Q: How can a helical minibinder cover strands whose aromatic and aliphatic side chains lie beside charged groups and open backbone? The target is a SnoaL-like domain-containing protein from Mycobacteriaceae.

Target: MERRKFIVGAAMAASVPLAVACSRTQNNASEFQALPVSDERVQNFMKYYNEFWTDPAKAVQQYTASDLVYTSTSGQDFDQAGLTGRLNDWAQGFTRVKSEPVWAAALDKGEILIILRDTSVHSGEFRGNAATNRELVDDSIFTVAYDSQNKITRYSQYADYGGISDTVGAENLSQLHGMA

Starting binder: SRYTEIHKLLIKLIQEGNKVDDPEVQEDILDLMEKFLKVMATDDDSDDSEDMVELLEAMEEFEEKYLNQ

Computed backbone of the complex, before any changes:
Amino acid sequence: MERRKFIVGAAMAASVPLAVACSRTQNNASEFQALPVSDERVQNFMKYYNEFWTDPAKAVQQYTASDLVYTSTSGQDFDQAGLTGRLNDWAQGFTRVKSEPVWAAALDKGEILIILRDTSVHSGEFRGNAATNRELVDDSIFTVAYDSQNKITRYSQYADYGGISDTVGAENLSQLHGMA
Amino acid sequence: SRYTEIHKLLIKLIQEGNKVDDPEVQEDILDLMEKFLKVMATDDDSDDSEDMVELLEAMEEFEEKYLNQ
């Protein structure tokens, strides 16, 4: 069984070794810096994330700013109402088992990044795909910004839709992303 | 599927790298994430974009440095 370096196979044109030092922060929180997953900002996002599985509308209203912009994996922007609708899809289609932050960082301009491992079961209809009762393990990358009142004012999600597609048996990726 | 492959590989690299007891690994994970975010901010999804090439090279170097095969 041949094992290929997938990274090498994707970057056949690579040519230059670069001894690049990561940026050393000397003055502010605008530079990227690793955070423990116990960081308050990470844990505040996790409170929101865990609560929306029970009641998406309530969680969005309680934890996000009225001017919220959520950016989906497909790159579309949504306000509070649009986000609520998308979370309703997830809460109907999946029964959540657990969500765990596995890595986090502070980004530029006070934003944070969270890699979140989410385990759930495809227990209901999801965006045109009948329940399979398969377990989904989705590792999503989130970027999160807070306003001066500690409300989520912007967040983006980069989920593994290939893995989601395999779990639900989807044939229409546009519909799976919720673009239909 | 290109996004899906890169996403899966990136997460795997970070998960395996996070097990490495080397303080440099966290700085190199930060570098990977910065490059990933640059790619995601770009509307150019071509294989030969400068941001994509930098990300893929950094992922290869990370794997070679920390995850010996």
């Amino acid at each position: 069984m041949e094992r290929r370096k997938f990274i090498v196979g994707a970057a056949m044109a690579a040519s230059v070794p670069l001894a690049v030092a990561c940026s050393r922060t000397q003055n502010n929180a605008s530079e990227f810096q690793a955070l423990p997953v116990s960081d308050e900002r990470v844990q505040n996002f996790m409170k929101y994330y865990n609560e929306f599985w029970t009641d998406p509308a309530k969680a969005v209203q309680q934890y996000t700013a009225s001017d919220l912009v959520y950016t989906s994996t497909s790159g579309q922007d949504f306000d509070q109402a649009g986000l609520t609708g998308r979370l309703n899809d997830w809460a109907q289609g999946f029964t959540r088992v657990k969500s765990e932050p596995v890595w986090a960082a502070a980004l530029d301009k006070g934003e944070i990044l969270i890699i979140l491992r989410d385990t759930s079961v495809h227990s209901g209809e999801f965006r045109g795909n009948a329940a399979t009762n398969r377990e989904l393990v989705d590792d999503s990358i989130f970027t999160v910004a807070y306003d001066s009142q500690n409300k989520i004012t912007r967040y983006s999600q980069y989920a593994d839709y290939g893995g989601i597609s395999d779990t639900v048996g989807a044939e229409n990726l546009s519909q799976l992303h919720g673009m239909a | 599927s290109r996004y899906t492959e890169i996403h899966k590989l990136l997460i795997k690299l970070i998960q395996e790298g996070n097990k490495v007891d080397d303080p440099e690994v966290q700085e190199d994970i930060l570098d990977l994430m910065e490059k990933f975010l640059k790619v995601m901010a770009t509307d150019d999804d071509s294989d030969d974009s400068e941001d994509m090439v930098e990300l893929l090279e950094a992922m290869e170097e990370f794997e070679e440095k920390y995850l010996n095969q």

A: It has to bury nonpolar surface without stranding polar groups. Initially, helix 1 runs past the target's Ile115, Arg117 and Asp139, while helix 2 covers its Phe32, Trp103 and Tyr158. All structures and binding effects here are computed, so they are plausible estimates rather than measurements. Each design is made from and compared with the reference, the best so far.

Q: What do the binder replacements Tyr3Met, Glu34Tyr and Glu63Tyr do?

A: Predicted binding is greatly reduced. In helix 1, Met3 loses the tyrosine's contact with target Thr73 and its hydrogen bond to the target's Ala159 backbone. Tyr34 in helix 2 reaches beyond target Phe32 to Thr25, Asn28 and Ala29, while Tyr63 makes no lasting contact. The added surface apparently cannot offset a loosened helix 1.

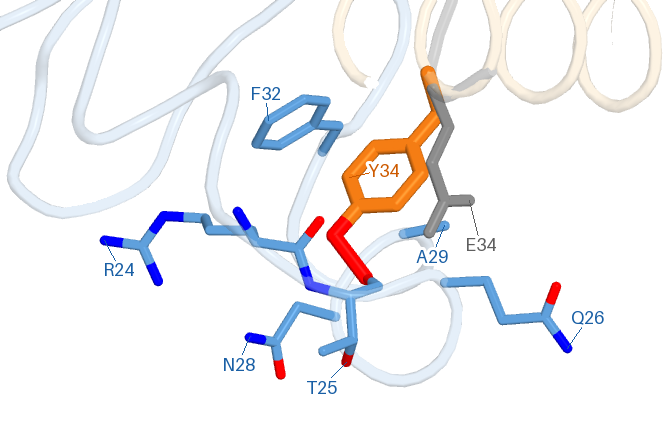
Glu34Tyr, with the old side chain gray, the new one orange, and target residues including Thr25, Asn28, Ala29 and Phe32 blue. In every panel, a dashed line is a polar contact in that particular model; the text counts only contacts that most of the models share.

Q: What about Tyr3Phe, Ile14Thr and Leu37Met?

A: The modelled interaction gets weaker. Phe3 also loses the tyrosine's contacts, suggesting that the hydroxyl matters. Thr14 adds target Trp103, but Met37 in helix 2 keeps only Leu113 of the leucine's target partners, giving up Phe32, Thr143 and Tyr158. Either loss could be responsible.

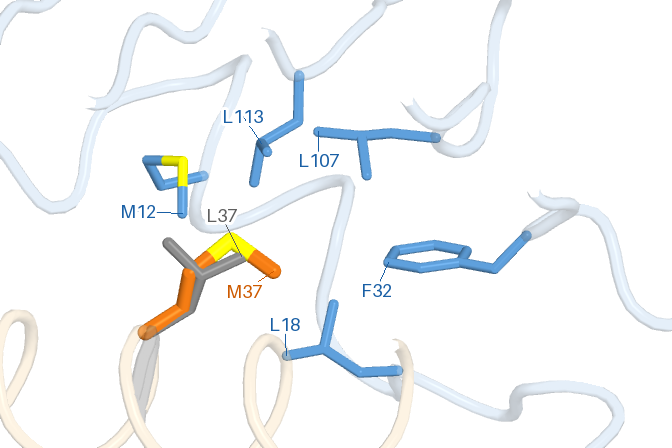
Leu37Met beside target Phe32, Leu107 and Leu113.

Q: And Leu9Ile, Leu30Met and Met59Ile?

A: The calculation disfavors them. Met30 meets the same target residues as leucine, Phe32, Gln33 and Trp103, and neither isoleucine engages the target. As the binder shifts, its Thr4 leaves target Gly162 and its Leu37 leaves target Phe32, but the cause is unclear.

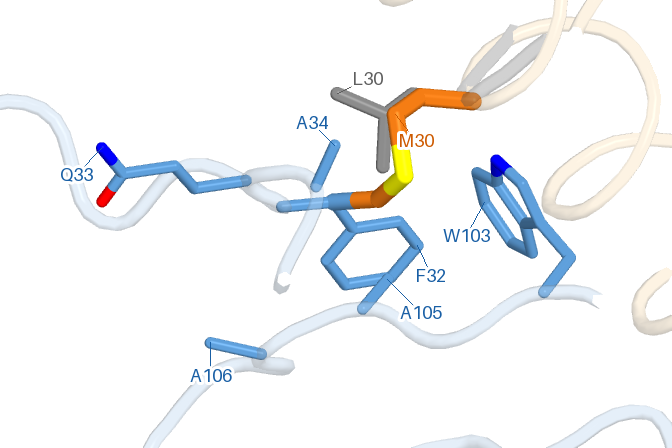
Leu30Met near target Phe32, Gln33 and Trp103.

Q: How do Asn18Leu and Val20Leu fare?

A: They are predicted to be advantageous, and both enter the reference. Late in helix 1, Asn18 only grazes the target, whereas Leu18 rests against target Trp103. Position 20 stays out of contact. Covering the indole with a nonpolar side chain plausibly helps, though neither replacement is tested alone.

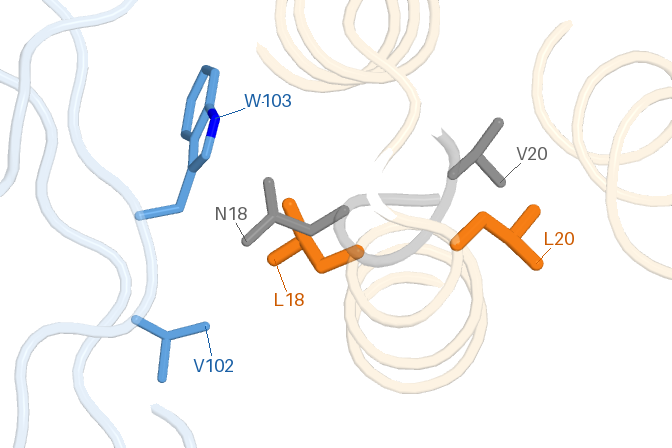
Asn18Leu and Val20Leu with target Val102 and Trp103.

Q: What happens with Gln15Glu, Met33Ala and Val39Ala?

A: Predicted binding is improved, and all three carry forward. Glu15 exchanges glutamine's hydrogen bonds to target Arg117 and Asp139 for a salt bridge with that arginine. Ala33 retains target Trp103 but gives up Leu113 and Ile141, and position 39 has no partner. Charge pairing may help, as may reduced bulk in helix 2.

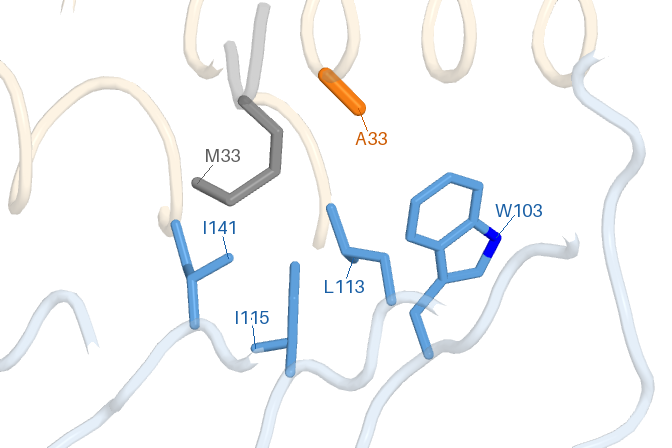
Met33Ala facing target Trp103, Leu113, Ile115 and Ile141.

Q: What of Ile29Trp and Lys38His?

A: This pair is predicted to be severely damaging. Ile29 in helix 2 lies against target Trp103, while Trp29 merely brushes target Leu113. Position 38 remains uninvolved, and the binder's Tyr3 loses its contacts. The large ring may be pushing the binder out of place.

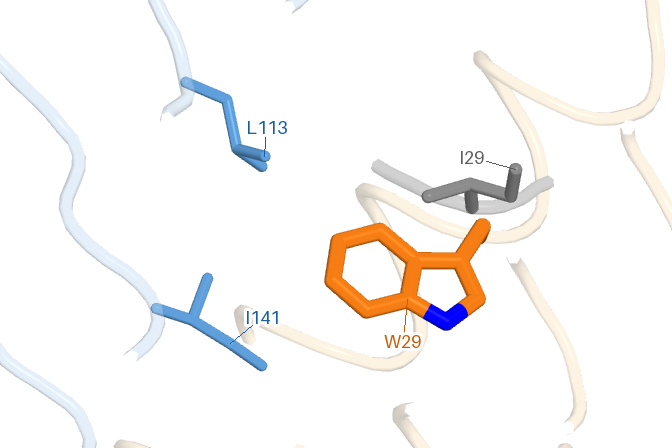
Ile29Trp with target Leu113 and Ile141.

Q: And Phe36Trp with Leu37Ile?

A: Predicted binding is reduced. Trp36 keeps the phenylalanine's target partners, Ile141 and Tyr158, while Ile37 trades target Thr143 for Leu107. The binder's His7 also loses a hydrogen bond to the target's Tyr158 backbone. Both replacements are hydrophobic, so shape may be the difficulty.

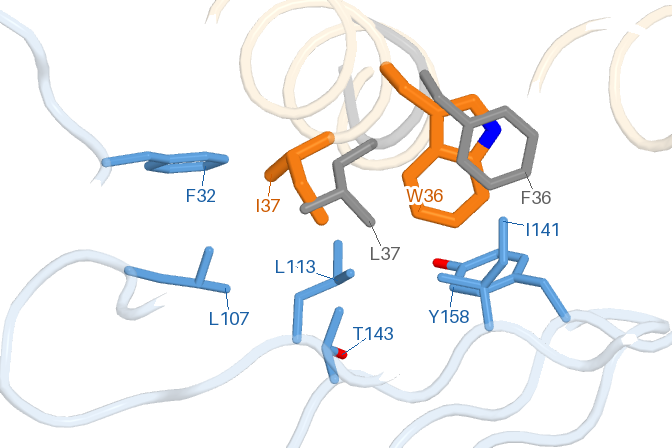
Leu37Ile and Phe36Trp among target Phe32, Leu107, Leu113, Ile141 and Tyr158.

Q: How does the design with Glu5Leu and Ile29Asn compare?

A: It is disfavored by the calculation. The binder adopts a different placement, in which Asn29 loses target Trp103 and position 5, previously free, meets target Phe32. A polar amide is probably a poor substitute for isoleucine against the indole face.

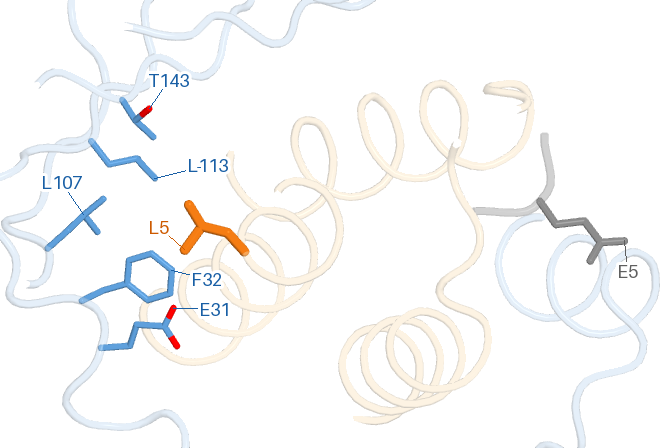
Glu5Leu near target Phe32, Leu107 and Leu113.

Q: What follows from Glu15Asp and Glu54Leu?

A: Predicted binding is essentially unchanged, so the reference stands. Asp15 still pairs with target Arg117, and position 54 in helix 3 stays off the interface. The salt bridge seems to accept either length of acid.

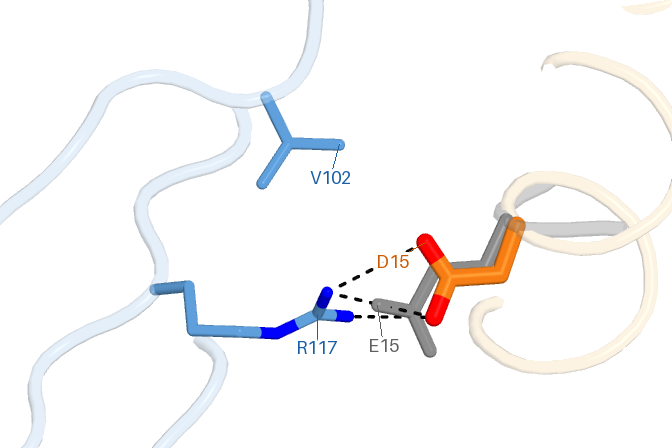
Glu15Asp beside target Val102 and Arg117.

Q: What about Leu10Phe, Glu34Asp and Asp48Glu?

A: They are predicted to be tolerated, but are not kept. Phe10 turns a glancing contact with target Ile141 into a fuller one. Asp34 retains target Phe32 but loses a hydrogen bond to target Ser30, and loop position 48 has no partner. These effects may be small or may cancel.

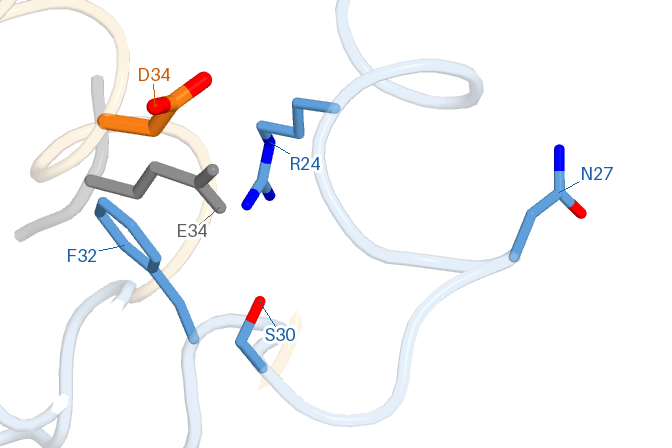
Glu34Asp with target Ser30 and Phe32.

Q: And Gln26Glu, Met52Ile and Glu54Ala?

A: The modelled interaction gets stronger, making this design the reference. Glu26 in helix 2 preserves the hydrogen bond to target Trp103 and adds contact with target Ala34; a carboxylate is a good acceptor for an indole NH. In helix 3, Ile52 newly reaches target Phe6, while Ala54 stays clear. Either gain could contribute, despite the binder's Asp43 approaching the similarly charged target Glu2.

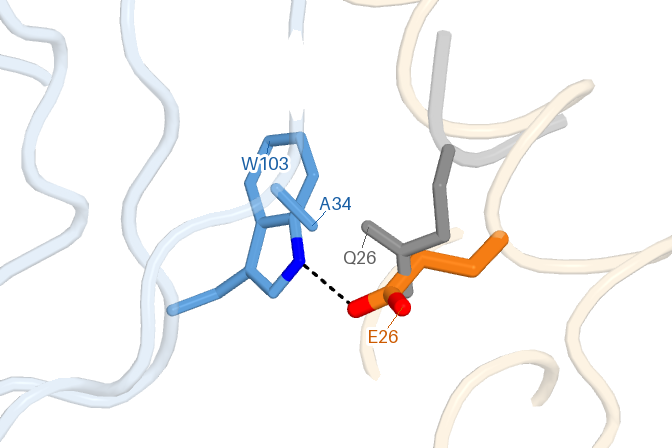
Gln26Glu beside target Ala34 and Trp103.

Q: How do Phe36Trp and Leu37Glu fare?

A: Predicted binding stays about level, and the reference is retained. The binder sits differently, however. Trp36 leaves target Ile141, keeps Tyr158 and hydrogen-bonds to the Ala159 backbone. Glu37 abandons target Phe32, Leu113 and Thr143 for Gly75, so this is no evidence that the leucine's site accepts a charge.

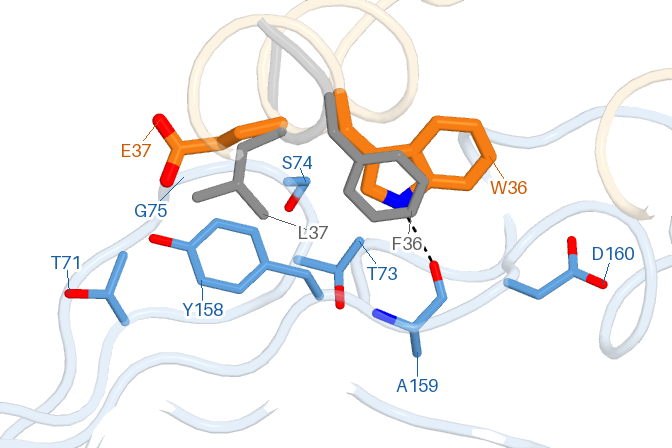
Leu37Glu and Phe36Trp with target Gly75, Tyr158 and Ala159.

Q: What do Leu9Thr, Leu10Phe and Val53Lys do?

A: The calculation neither favors nor disfavors them, and none is kept. Phe10 again settles against target Ile141, while positions 9 and 53 remain outside the interface. That extra contact brings no evident gain in either design containing it.

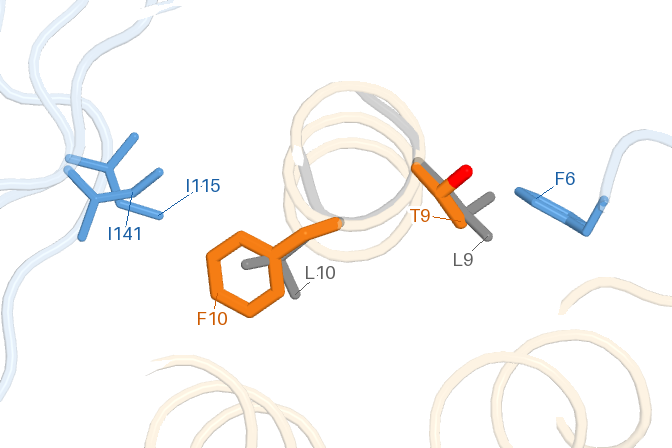
Leu10Phe and Leu9Thr near target Phe6, Ile115 and Ile141.

Q: What of Ile14Val, Ile29Val and Phe36Leu?

A: The modelled interaction gets much weaker. Val14 scarcely reaches target Ile115, and Leu36 holds target Ile141 but loses Tyr158, although Val29 still meets target Trp103. The binder's Arg2 and Tyr3 lose packing too. Shrinking three nonpolar side chains together probably leaves the interface underfilled.

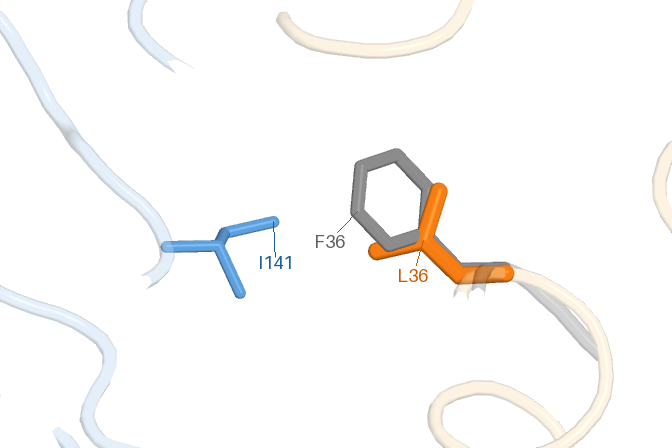
Phe36Leu beside target Ile141.

Q: And His7Phe, Glu27Asp and Asp51Glu?

A: They are predicted to be tolerated, without displacing the reference. His7 in helix 1 hydrogen-bonds to the target backbone at Asp139 and Tyr158. Phe7 cannot, but it lies against both residues and adds target Ser140 and Ile141, so packing may compensate. Neither acidic position engages the target.

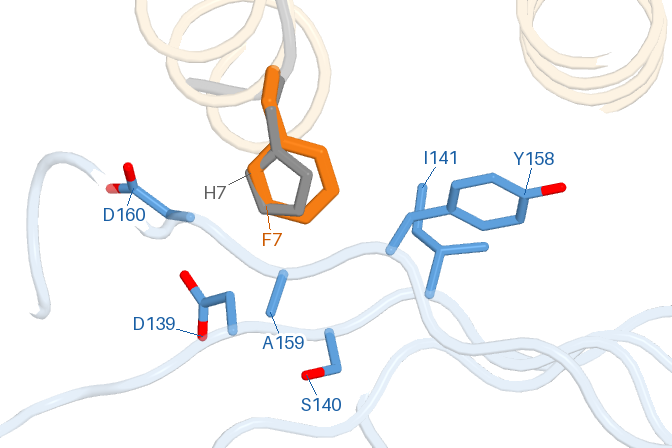
His7Phe among target Asp139, Ser140, Ile141, Tyr158, Ala159 and Asp160.

Q: What happens with Glu26Ala, Leu30Ile and Leu37Ala?

A: The calculation strongly disfavors them. In a different binding arrangement, positions 26 and 30 both lose target Trp103, and Ala37 meets target Tyr158 in place of Phe32, Leu113 and Thr143. Helix 2 seems to lose several supports at once, so no single replacement can be blamed.

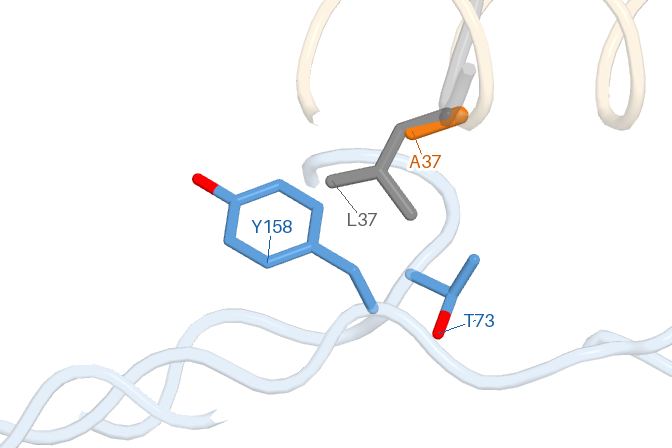
Leu37Ala with target Thr73 and Tyr158.

Q: Which design is best overall?

A: The one combining Gln15Glu, Asn18Leu, Val20Leu, Gln26Glu, Met33Ala, Val39Ala, Met52Ile and Glu54Ala. Its predicted binding is greatly improved over the start, and its interface is modelled with confidence.

Its sequence: SRYTEIHKLLIKLIEEGLKLDDPEVEEDILDLAEKFLKAMATDDDSDDSEDIVALLEAMEEFEEKYLNQ

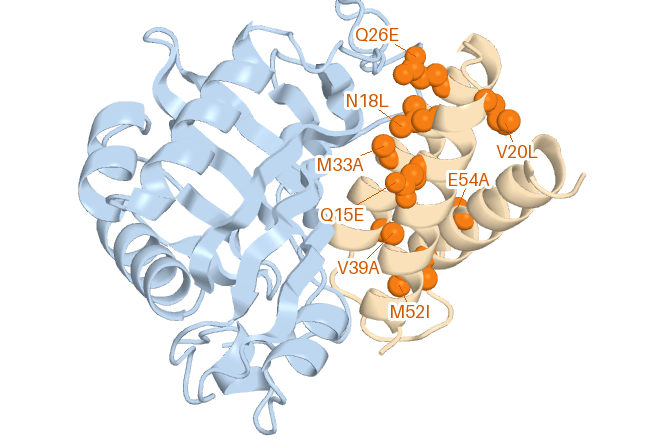
The whole final complex, with the target pale blue, the binder pale orange and side chains that differ from the start as orange spheres.

Q: So what does this target want from a binder?

A: The predictions favor surrounding target Trp103 with the binder's nonpolar Leu18, Ile29, Leu30 and small Ala33, plus a hydrogen-bond acceptor at position 26. Further along helix 2, they favor aromatic Phe36 against target Ile141 and Tyr158, and Leu37 against target Phe32, Leu113 and Thr143.

On helix 1, they favor Tyr3 for the target's Ala159 backbone, histidine or phenylalanine at position 7, Ile11 and Ile14 over target Ile115, and an acid at position 15 facing target Arg117. Helix 3 offers Ile52 to target Phe6.

Designs that remove the binder's Tyr3, put a bulky or polar residue at position 29, or trim several interface side chains together are disfavored. Because the replacements come in groups, each of these preferences remains an inference.